Q: A phenylalanine stands out at this site, on a target strand where the binder's first strand and second helix both meet it. The target is a TRAP transporter substrate-binding protein from an unclassified Psychrobacter, possibly just one domain of it.

The target sequence is: MCRDELYNDGAIASEYEDTHLLSLMGSGQGALHTADKPIRTPEDMKGMRIRQPSVVASHVIDAIGAAPVGMPASDAYTSLQRGVIDGLAFTWQPIQAFKLDELLSHHTNIPFYNSTFVITMNKDKYNSLPDDLKKVIDDNSGVELSKRIARVFDKSNEAAMAAARDKGDTMIDIPDPLNDANWKEPLLEGTQRYLEELEGLGLDGEVVYEKAKEASIACKV

The starting minibinder, 93 residues long, is: GSIREEMAEAIKAAMKRYPDDSPVPDPSDISVRAADDDEDNPELLFLAALEFFEILVEAFNEKGPGDFSISAFVFQDPDGGFNLVFNLDFSRS

Computed backbone of the complex, before any changes:
Amino acid sequence: MCRDELYNDGAIASEYEDTHLLSLMGSGQGALHTADKPIRTPEDMKGMRIRQPSVVASHVIDAIGAAPVGMPASDAYTSLQRGVIDGLAFTWQPIQAFKLDELLSHHTNIPFYNSTFVITMNKDKYNSLPDDLKKVIDDNSGVELSKRIARVFDKSNEAAMAAARDKGDTMIDIPDPLNDANWKEPLLEGTQRYLEELEGLGLDGEVVYEKAKEASIACKV
Amino acid sequence: GSIREEMAEAIKAAMKRYPDDSPVPDPSDISVRAADDDEDNPELLFLAALEFFEILVEAFNEKGPGDFSISAFVFQDPDGGFNLVFNLDFSRS
Repeated sequence: MCRDELYNDGAIASEYEDTHLLSLMGSGQGALHTADKPIRTPEDMKGMRIRQPSVVASHVIDAIGAAPVGMPASDAYTSLQRGVIDGLAFTWQPIQAFKLDELLSHHTNIPFYNSTFVITMNKDKYNSLPDDLKKVIDDNSGVELSKRIARVFDKSNEAAMAAARDKGDTMIDIPDPLNDANWKEPLLEGTQRYLEELEGLGLDGEVVYEKAKEASIACKV
Repeated sequence: GSIREEMAEAIKAAMKRYPDDSPVPDPSDISVRAADDDEDNPELLFLAALEFFEILVEAFNEKGPGDFSISAFVFQDPDGGFNLVFNLDFSRS
């Protein structure tokens, strides 16, 4: 949640050099959600068509042996209803927000991706503000703003998860997949494909990945 | 209503108008978006924006009298990502 450490260390800062960064925060832990068959091991999802939320998640889904399907979140309900997809990878808040809870019965909480959100201000606009307004923005942005927004996201994710549990849905928890005999190898393969893609874009994937890990650990409190 | 309610209605109206043909300001003053351009979660954009602007408006009002207005727009980056963007106008008497 403390994405400001990544920004201050420069790992992400090059993408935002033309802006004044106000906040970076994660959306919450990803999960796998399916209509008909629970996913307890990678074998359970082989051949499943799984809506992926991002290119990063698609590498992991493909490495497991499932078929990633890219589509906007707004198309997920119809695609799930018509059987175009068997399930999806998403955090919890959208499950309720897009009414996907009506069609999904099995959920596997497994941390294999997270989405990052950013709030930025145009540098010229920021620089044009009176000093007292600059101070207000500075005093109310950064890590503290990020933590505040993250708590709102966490509350929404928790509410959606609780609703699924109250409905009697299957809830499977794999909190440490990199130490799980079934999940470790496909997750590492998916992560490696992601890092190779970053290197192809001219980024130092290992530096970006290790900085994200360090910032995540530092903010676990 | 309260400022929080007025902001929520303005942002919801902008989200409901998307997509439309209205010009988006260039440059915009504030952008709220997913860093991964593939991710499309407009409700999280809404929640993030609401938290930020509630803080800003409250803190601005504590500094004294003035007028404050926000215009909200939604657009898609050329690479496919969604943005909730704002222009801010401040004036002091």

How do they fit together?

A: Every structure and binding outcome here is computed, and none is measured. That phenylalanine is the target's Phe117. The binder's first strand pairs with the target strand carrying it, through backbone hydrogen bonds between the target's Thr116 and Asn122. The binder's second helix lies alongside, covering Phe117, Ile119, Ile149 and Phe153 of the target. Each variant edits the incumbent, the best binder so far.

Q: The first variant changes valine 32 to threonine, glutamate 39 to aspartate and leucine 47 to isoleucine. Val32 rests on the target's Ile119, Glu39 hydrogen-bonds to its Ser115, and Leu47 touches its Val152. Would these edits be expected to raise or lower binding?

A: Lower it greatly, most likely. No reliable bound arrangement emerges. Threonine brings a hydroxyl to a nonpolar contact, aspartate shortens the reach, and isoleucine suits a helix less well, but the blame cannot be divided among them.

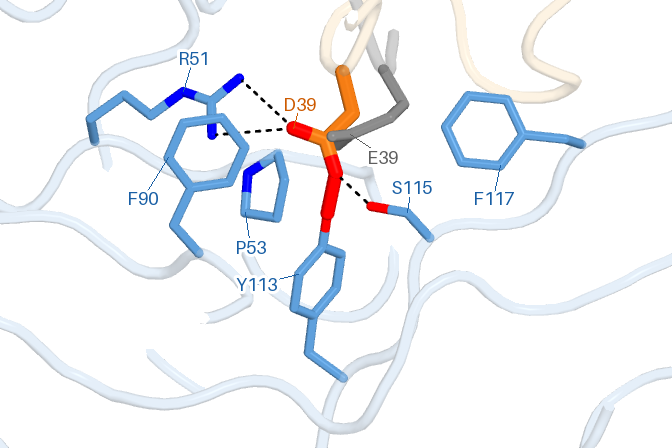
Glutamate 39 to aspartate, with the old side chain gray, the new one orange and target residues, including Arg51, Ser115 and Phe117, blue. The close-ups each come from a single predicted structure, whose polar contacts are dashed; the text goes by what most predictions agree on, which may be fewer bonds.

Q: Next is serine 31 to valine, in the binder strand, where the backbone bonds to the target's Thr120. A colleague thinks this variant binds more poorly. Is that so?

A: No, it is predicted to bind more strongly, and it becomes the incumbent. Val31 keeps the same backbone bond and adds nothing visible, so the contacts do not explain the gain.

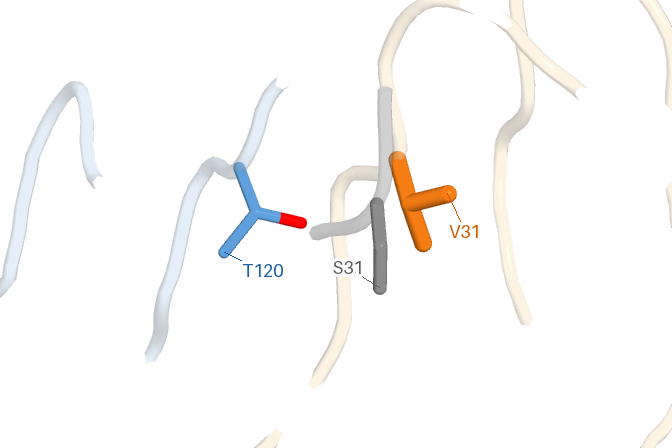
Serine 31 to valine, beside the target's Thr120.

Q: Leu45, in the binder helix, lies against the target's Phe117. Gain, loss or no change from leucine 45 to phenylalanine?

A: A large predicted loss. The new ring still meets Phe117, but the binder's Glu39 no longer nestles against the target's Ser115. A bulkier, stiffer side chain may crowd this spot and disturb the nearby loop.

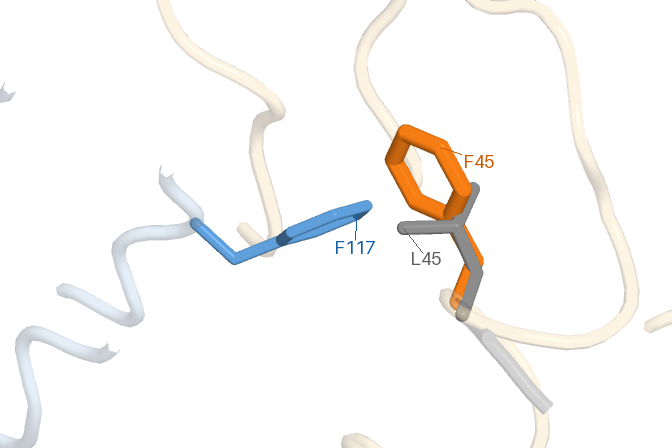
Leucine 45 to phenylalanine, beside the target's Phe117.

Q: Now leucine 45 to alanine, isoleucine 55 to histidine and phenylalanine 60 to leucine, all in that helix. Leu45 touches the target's Phe117, Ile55 its Asn140 and Arg148, and Phe60 its Leu133 and Val136. Does the set make the binder bind better?

A: Yes, predicted binding goes up, and all three edits are carried forward. Ala45 only grazes Phe117, His55 leans on Arg148 and hydrogen-bonds to it, and Leu60 keeps Val136 while giving up Leu133. Histidine may suit its polar surroundings, and alanine may relieve crowding, but no edit can claim the credit alone.

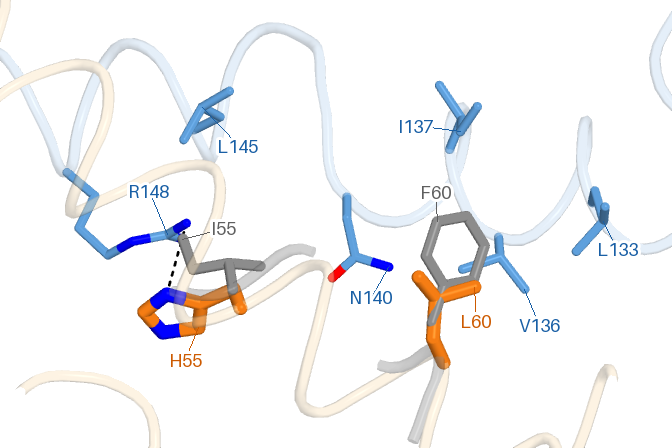
Isoleucine 55 to histidine and phenylalanine 60 to leucine, near the target's Leu133, Val136, Asn140 and Arg148.

Q: In the incumbent, the binder's loop residue Glu39 forms a salt bridge with the target's Arg51, hydrogen-bonds to its Ser115 and touches its Pro53 and Phe90. Is glutamate 39 to arginine predicted to give the better binder?

A: Yes, predicted better, so this is the new incumbent. Arg39 makes no lasting contact with the target. Instead, the binder's Asp38 leaves the target's Met71 and Pro72 and takes over the salt bridge to Arg51 and the contact with Pro53. The binder's Ala35 also settles against the target's Val118. Removing an acid from this very acidic loop may let it sit more comfortably while a neighbour supplies the charge.

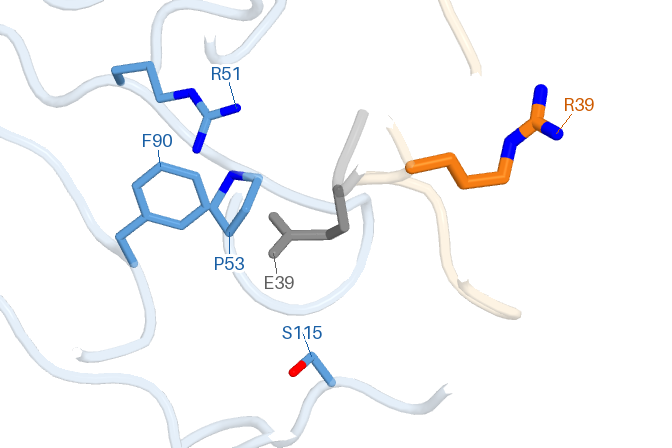
Glutamate 39 to arginine, near the target's Arg51, Pro53, Phe90 and Ser115.

Q: Ile30, on the binder strand, sits against the target's Leu22 and Met121. Tell me plainly whether isoleucine 30 to lysine helps or harms.

A: It harms predicted binding badly, leaving no trustworthy model of the complex. Lysine would probably bury a charge among nonpolar side chains, with nothing to compensate for the water it loses.

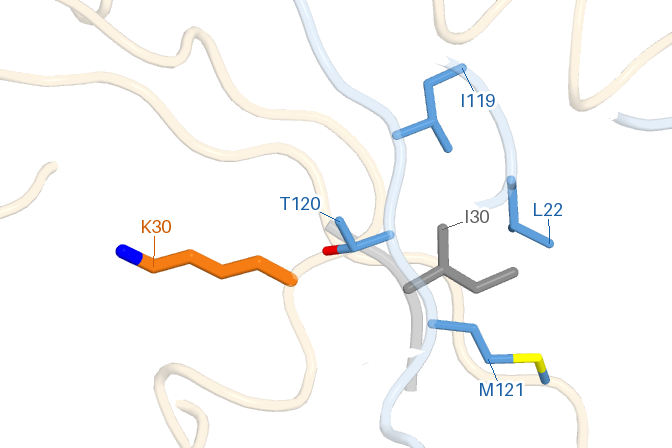
Isoleucine 30 to lysine, laid onto the earlier design's pose, near the target's Leu22, Ile119 and Met121.

Q: The binder's Phe52 reaches from the helix to the target's Leu22, Ile119 and Leu145. Would phenylalanine 52 to tyrosine be expected to raise or lower binding?

A: Lower it, most likely. Tyr52 touches the same residues, but the binder's Ala48 loses contact with the target's Ile149. The added hydroxyl probably fits poorly in this oily pocket and nudges the helix.

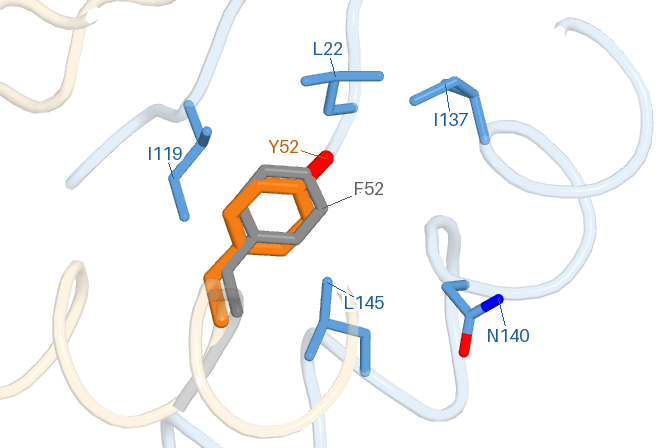
Phenylalanine 52 to tyrosine, among the target's Leu22, Ile119 and Leu145.

Q: Leu44, early in the binder helix, touches the target's Gln93, Phe117 and Phe153. Is my colleague right that leucine 44 to glutamine weakens binding?

A: No, predicted binding is comparable, and the incumbent stays. Gln44 keeps those contacts and hydrogen-bonds to the backbone of the target's Ser27. The binder's Asp36 gains a hydrogen bond to the target's Ser115, while the binder's Glu51 loses its salt bridge to the target's Arg148. Glutamine seems to be tolerated because it fills similar space and its amide finds a partner.

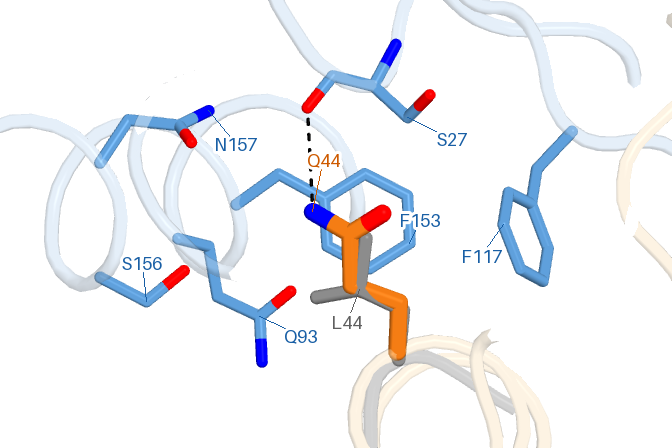
Leucine 44 to glutamine, near the target's Ser27, Gln93, Phe117 and Phe153.

Q: Back on the binder strand, Val32 rests on the target's Ile119. Gain, loss or no change from valine 32 to arginine?

A: A large predicted loss, with no dependable placement of the binder. A long, charged side chain is probably hard to house where a compact nonpolar one sat. The earlier threonine fits a dislike of polarity here, though it came with other edits.

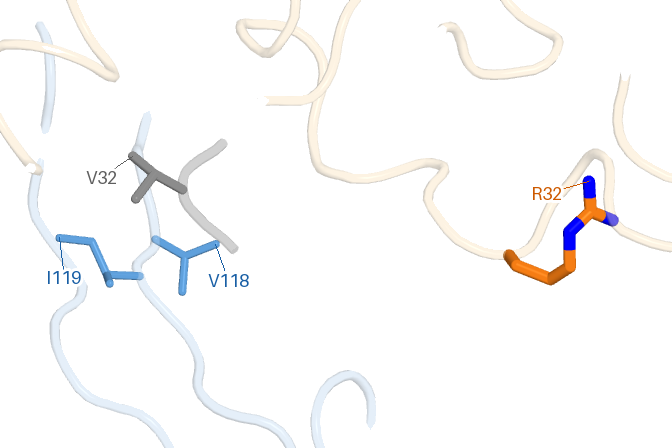
Valine 32 to arginine, laid onto the earlier design's pose, beside the target's Val118 and Ile119.

Q: The binder's Glu51 pairs with the target's Arg148 and lies across its Ile149 and Val152. Does glutamate 51 to alanine improve binding?

A: No, it is predicted to bind far worse. Ala51 retains only Ile149. The binder's Asp40 picks up contacts with the target's Ala73 and Ser74, while the binder's Asn41 leaves the target's Phe117. Since the Gln44 variant loses the same salt bridge without a net penalty, glutamate's packing probably matters along with its charge.

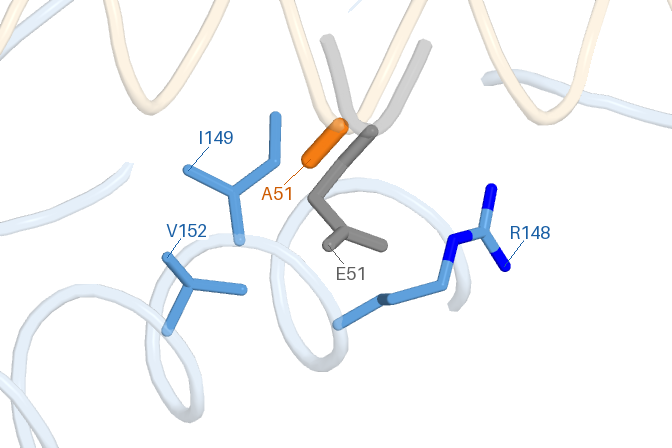
Glutamate 51 to alanine, near the target's Arg148, Ile149 and Val152.

Q: Consider alanine 34 to threonine, glutamate 43 to isoleucine and phenylalanine 52 to serine. Ala34 touches the target's Phe117, Glu43 hydrogen-bonds to its Gln93, and Phe52 sits among its Leu22, Ile119 and Leu145. Is this variant predicted to be the better binder?

A: No, predicted far worse, and no convincing complex forms. Serine would leave the pocket largely empty, isoleucine cannot make glutamate's hydrogen bond, and threonine might crowd Phe117. Any of these could contribute.

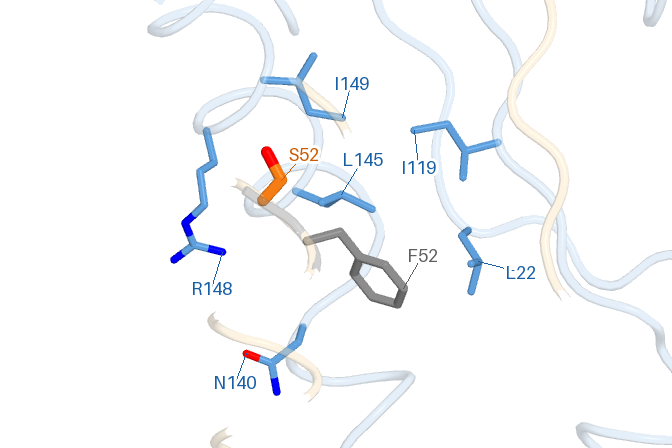
Phenylalanine 52 to serine, among the target's Leu22, Ile119 and Leu145.

Q: The binder's Val31 bonds through its backbone to the target's Thr120. Does valine 31 to asparagine help or harm?

A: Neither, really, in the predictions, so valine stays. Asn31 preserves the backbone bond. Very different side chains can evidently serve here, and the contacts do not reveal why serine fares worse than valine.

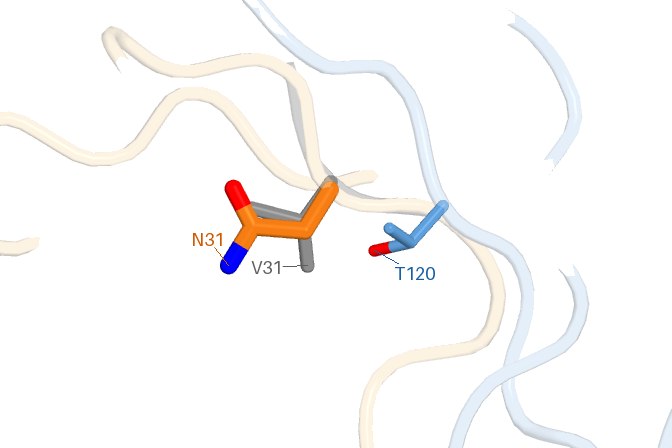
Valine 31 to asparagine, beside the target's Thr120.

Q: Ala48, in the binder helix, faces the target's Ile149 and Phe153. Would alanine 48 to leucine be expected to raise or lower binding?

A: Lower it sharply, most likely, and the binder finds no clear resting place. The helix probably approaches so closely here that there is room for a methyl group and little more, even if the replacement is nonpolar.

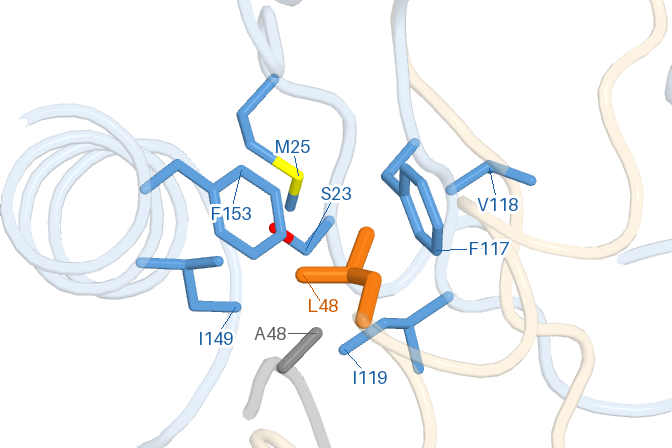
Alanine 48 to leucine, laid onto the earlier design's pose, near the target's Phe117, Ile119, Ile149 and Phe153.

Q: Farther along the binder helix, Leu56 touches the target's Ile137. My colleague expects leucine 56 to glutamine to bind more poorly. Is that true?

A: Yes, and by a wide predicted margin. Gln56 gives up Ile137 and hydrogen-bonds to the backbone of the target's Asn140. The binder's Ile30, Asp38 and Asn41 lose their hold on the target's Leu22, Pro53 and Phe117, respectively, although its loop gains hydrogen bonds to the target's Ser74 and Ser115. The new polar bonds apparently cannot replace the lost nonpolar packing.

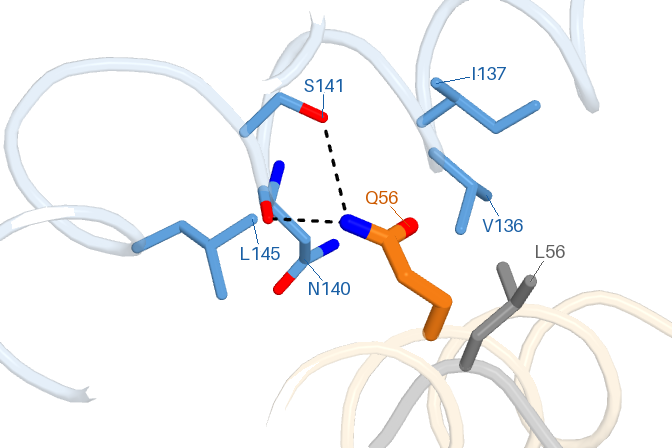
Leucine 56 to glutamine, near the target's Ile137 and Asn140.

Q: Now proline 27 to glutamate, glutamate 51 to arginine and arginine 92 to leucine. Pro27 just brushes the target's Asn122. Glu51 pairs with its Arg148 and touches Ile149 and Val152, while Arg92 pairs with its Asp132 and touches Pro130. Gain, loss or no change?

A: A large predicted loss, with no credible bound structure. The binder's new arginine would face the target's Arg148, leucine cannot pair with Asp132, and losing proline may loosen a loop. The individual effects cannot be separated.

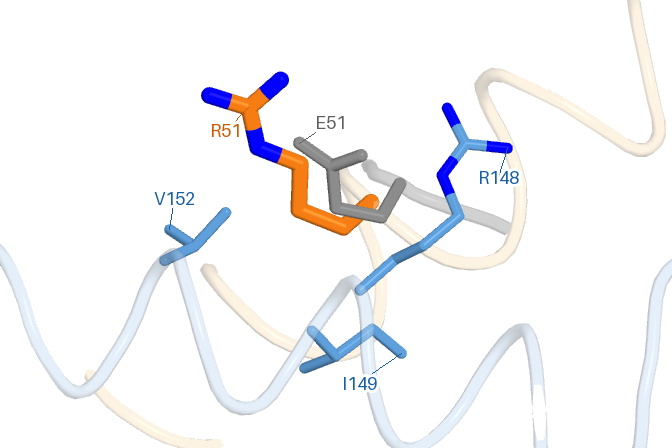
Glutamate 51 to arginine, near the target's Arg148, Ile149 and Val152.

Q: Which design comes out best overall?

A: The one carrying serine 31 to valine, glutamate 39 to arginine, leucine 45 to alanine, isoleucine 55 to histidine and phenylalanine 60 to leucine. It is predicted to bind far better than the starting design, with a confidently modelled interface.

Its sequence is: GSIREEMAEAIKAAMKRYPDDSPVPDPSDIVVRAADDDRDNPELAFLAALEFFEHLVEALNEKGPGDFSISAFVFQDPDGGFNLVFNLDFSRS

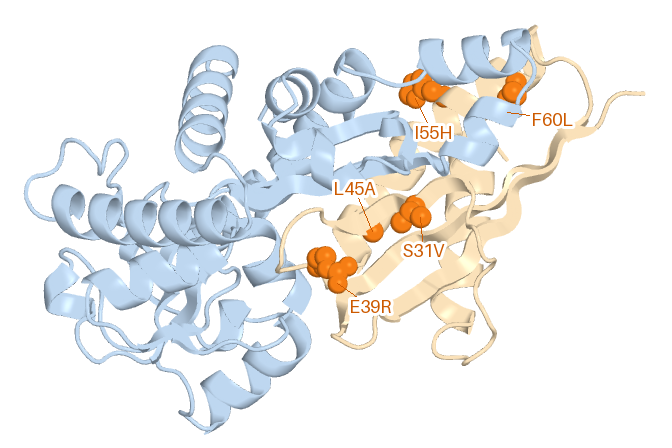
The whole final complex, with the target pale blue, the binder pale orange and the side chains that differ from the start as orange spheres.

Q: What does this target want from a binder?

A: The predictions favor a strand paired with the target's Thr116 to Asn122, backed by a closely fitted helix. On the binder, they favor nonpolar Ile30 and Val32 in the strand, Phe52 in the pocket by the target's Leu22, Ile119 and Leu145, and Leu56 against its Ile137. Binder position 48 should stay small, and position 45 tolerates alanine, at least alongside His55 and Leu60.

Around that core, they favor the binder's Glu51 by the target's Arg148, and a loop that offers Asp38 to the target's Arg51, with arginine preferred over glutamate at binder position 39. Binder position 31 accepts valine or asparagine, and position 44 leucine or glutamine. They disfavor charge at binder positions 30 and 32, added polarity at 52 and 56, extra bulk at 45 and 48, and trimming Glu51 to alanine.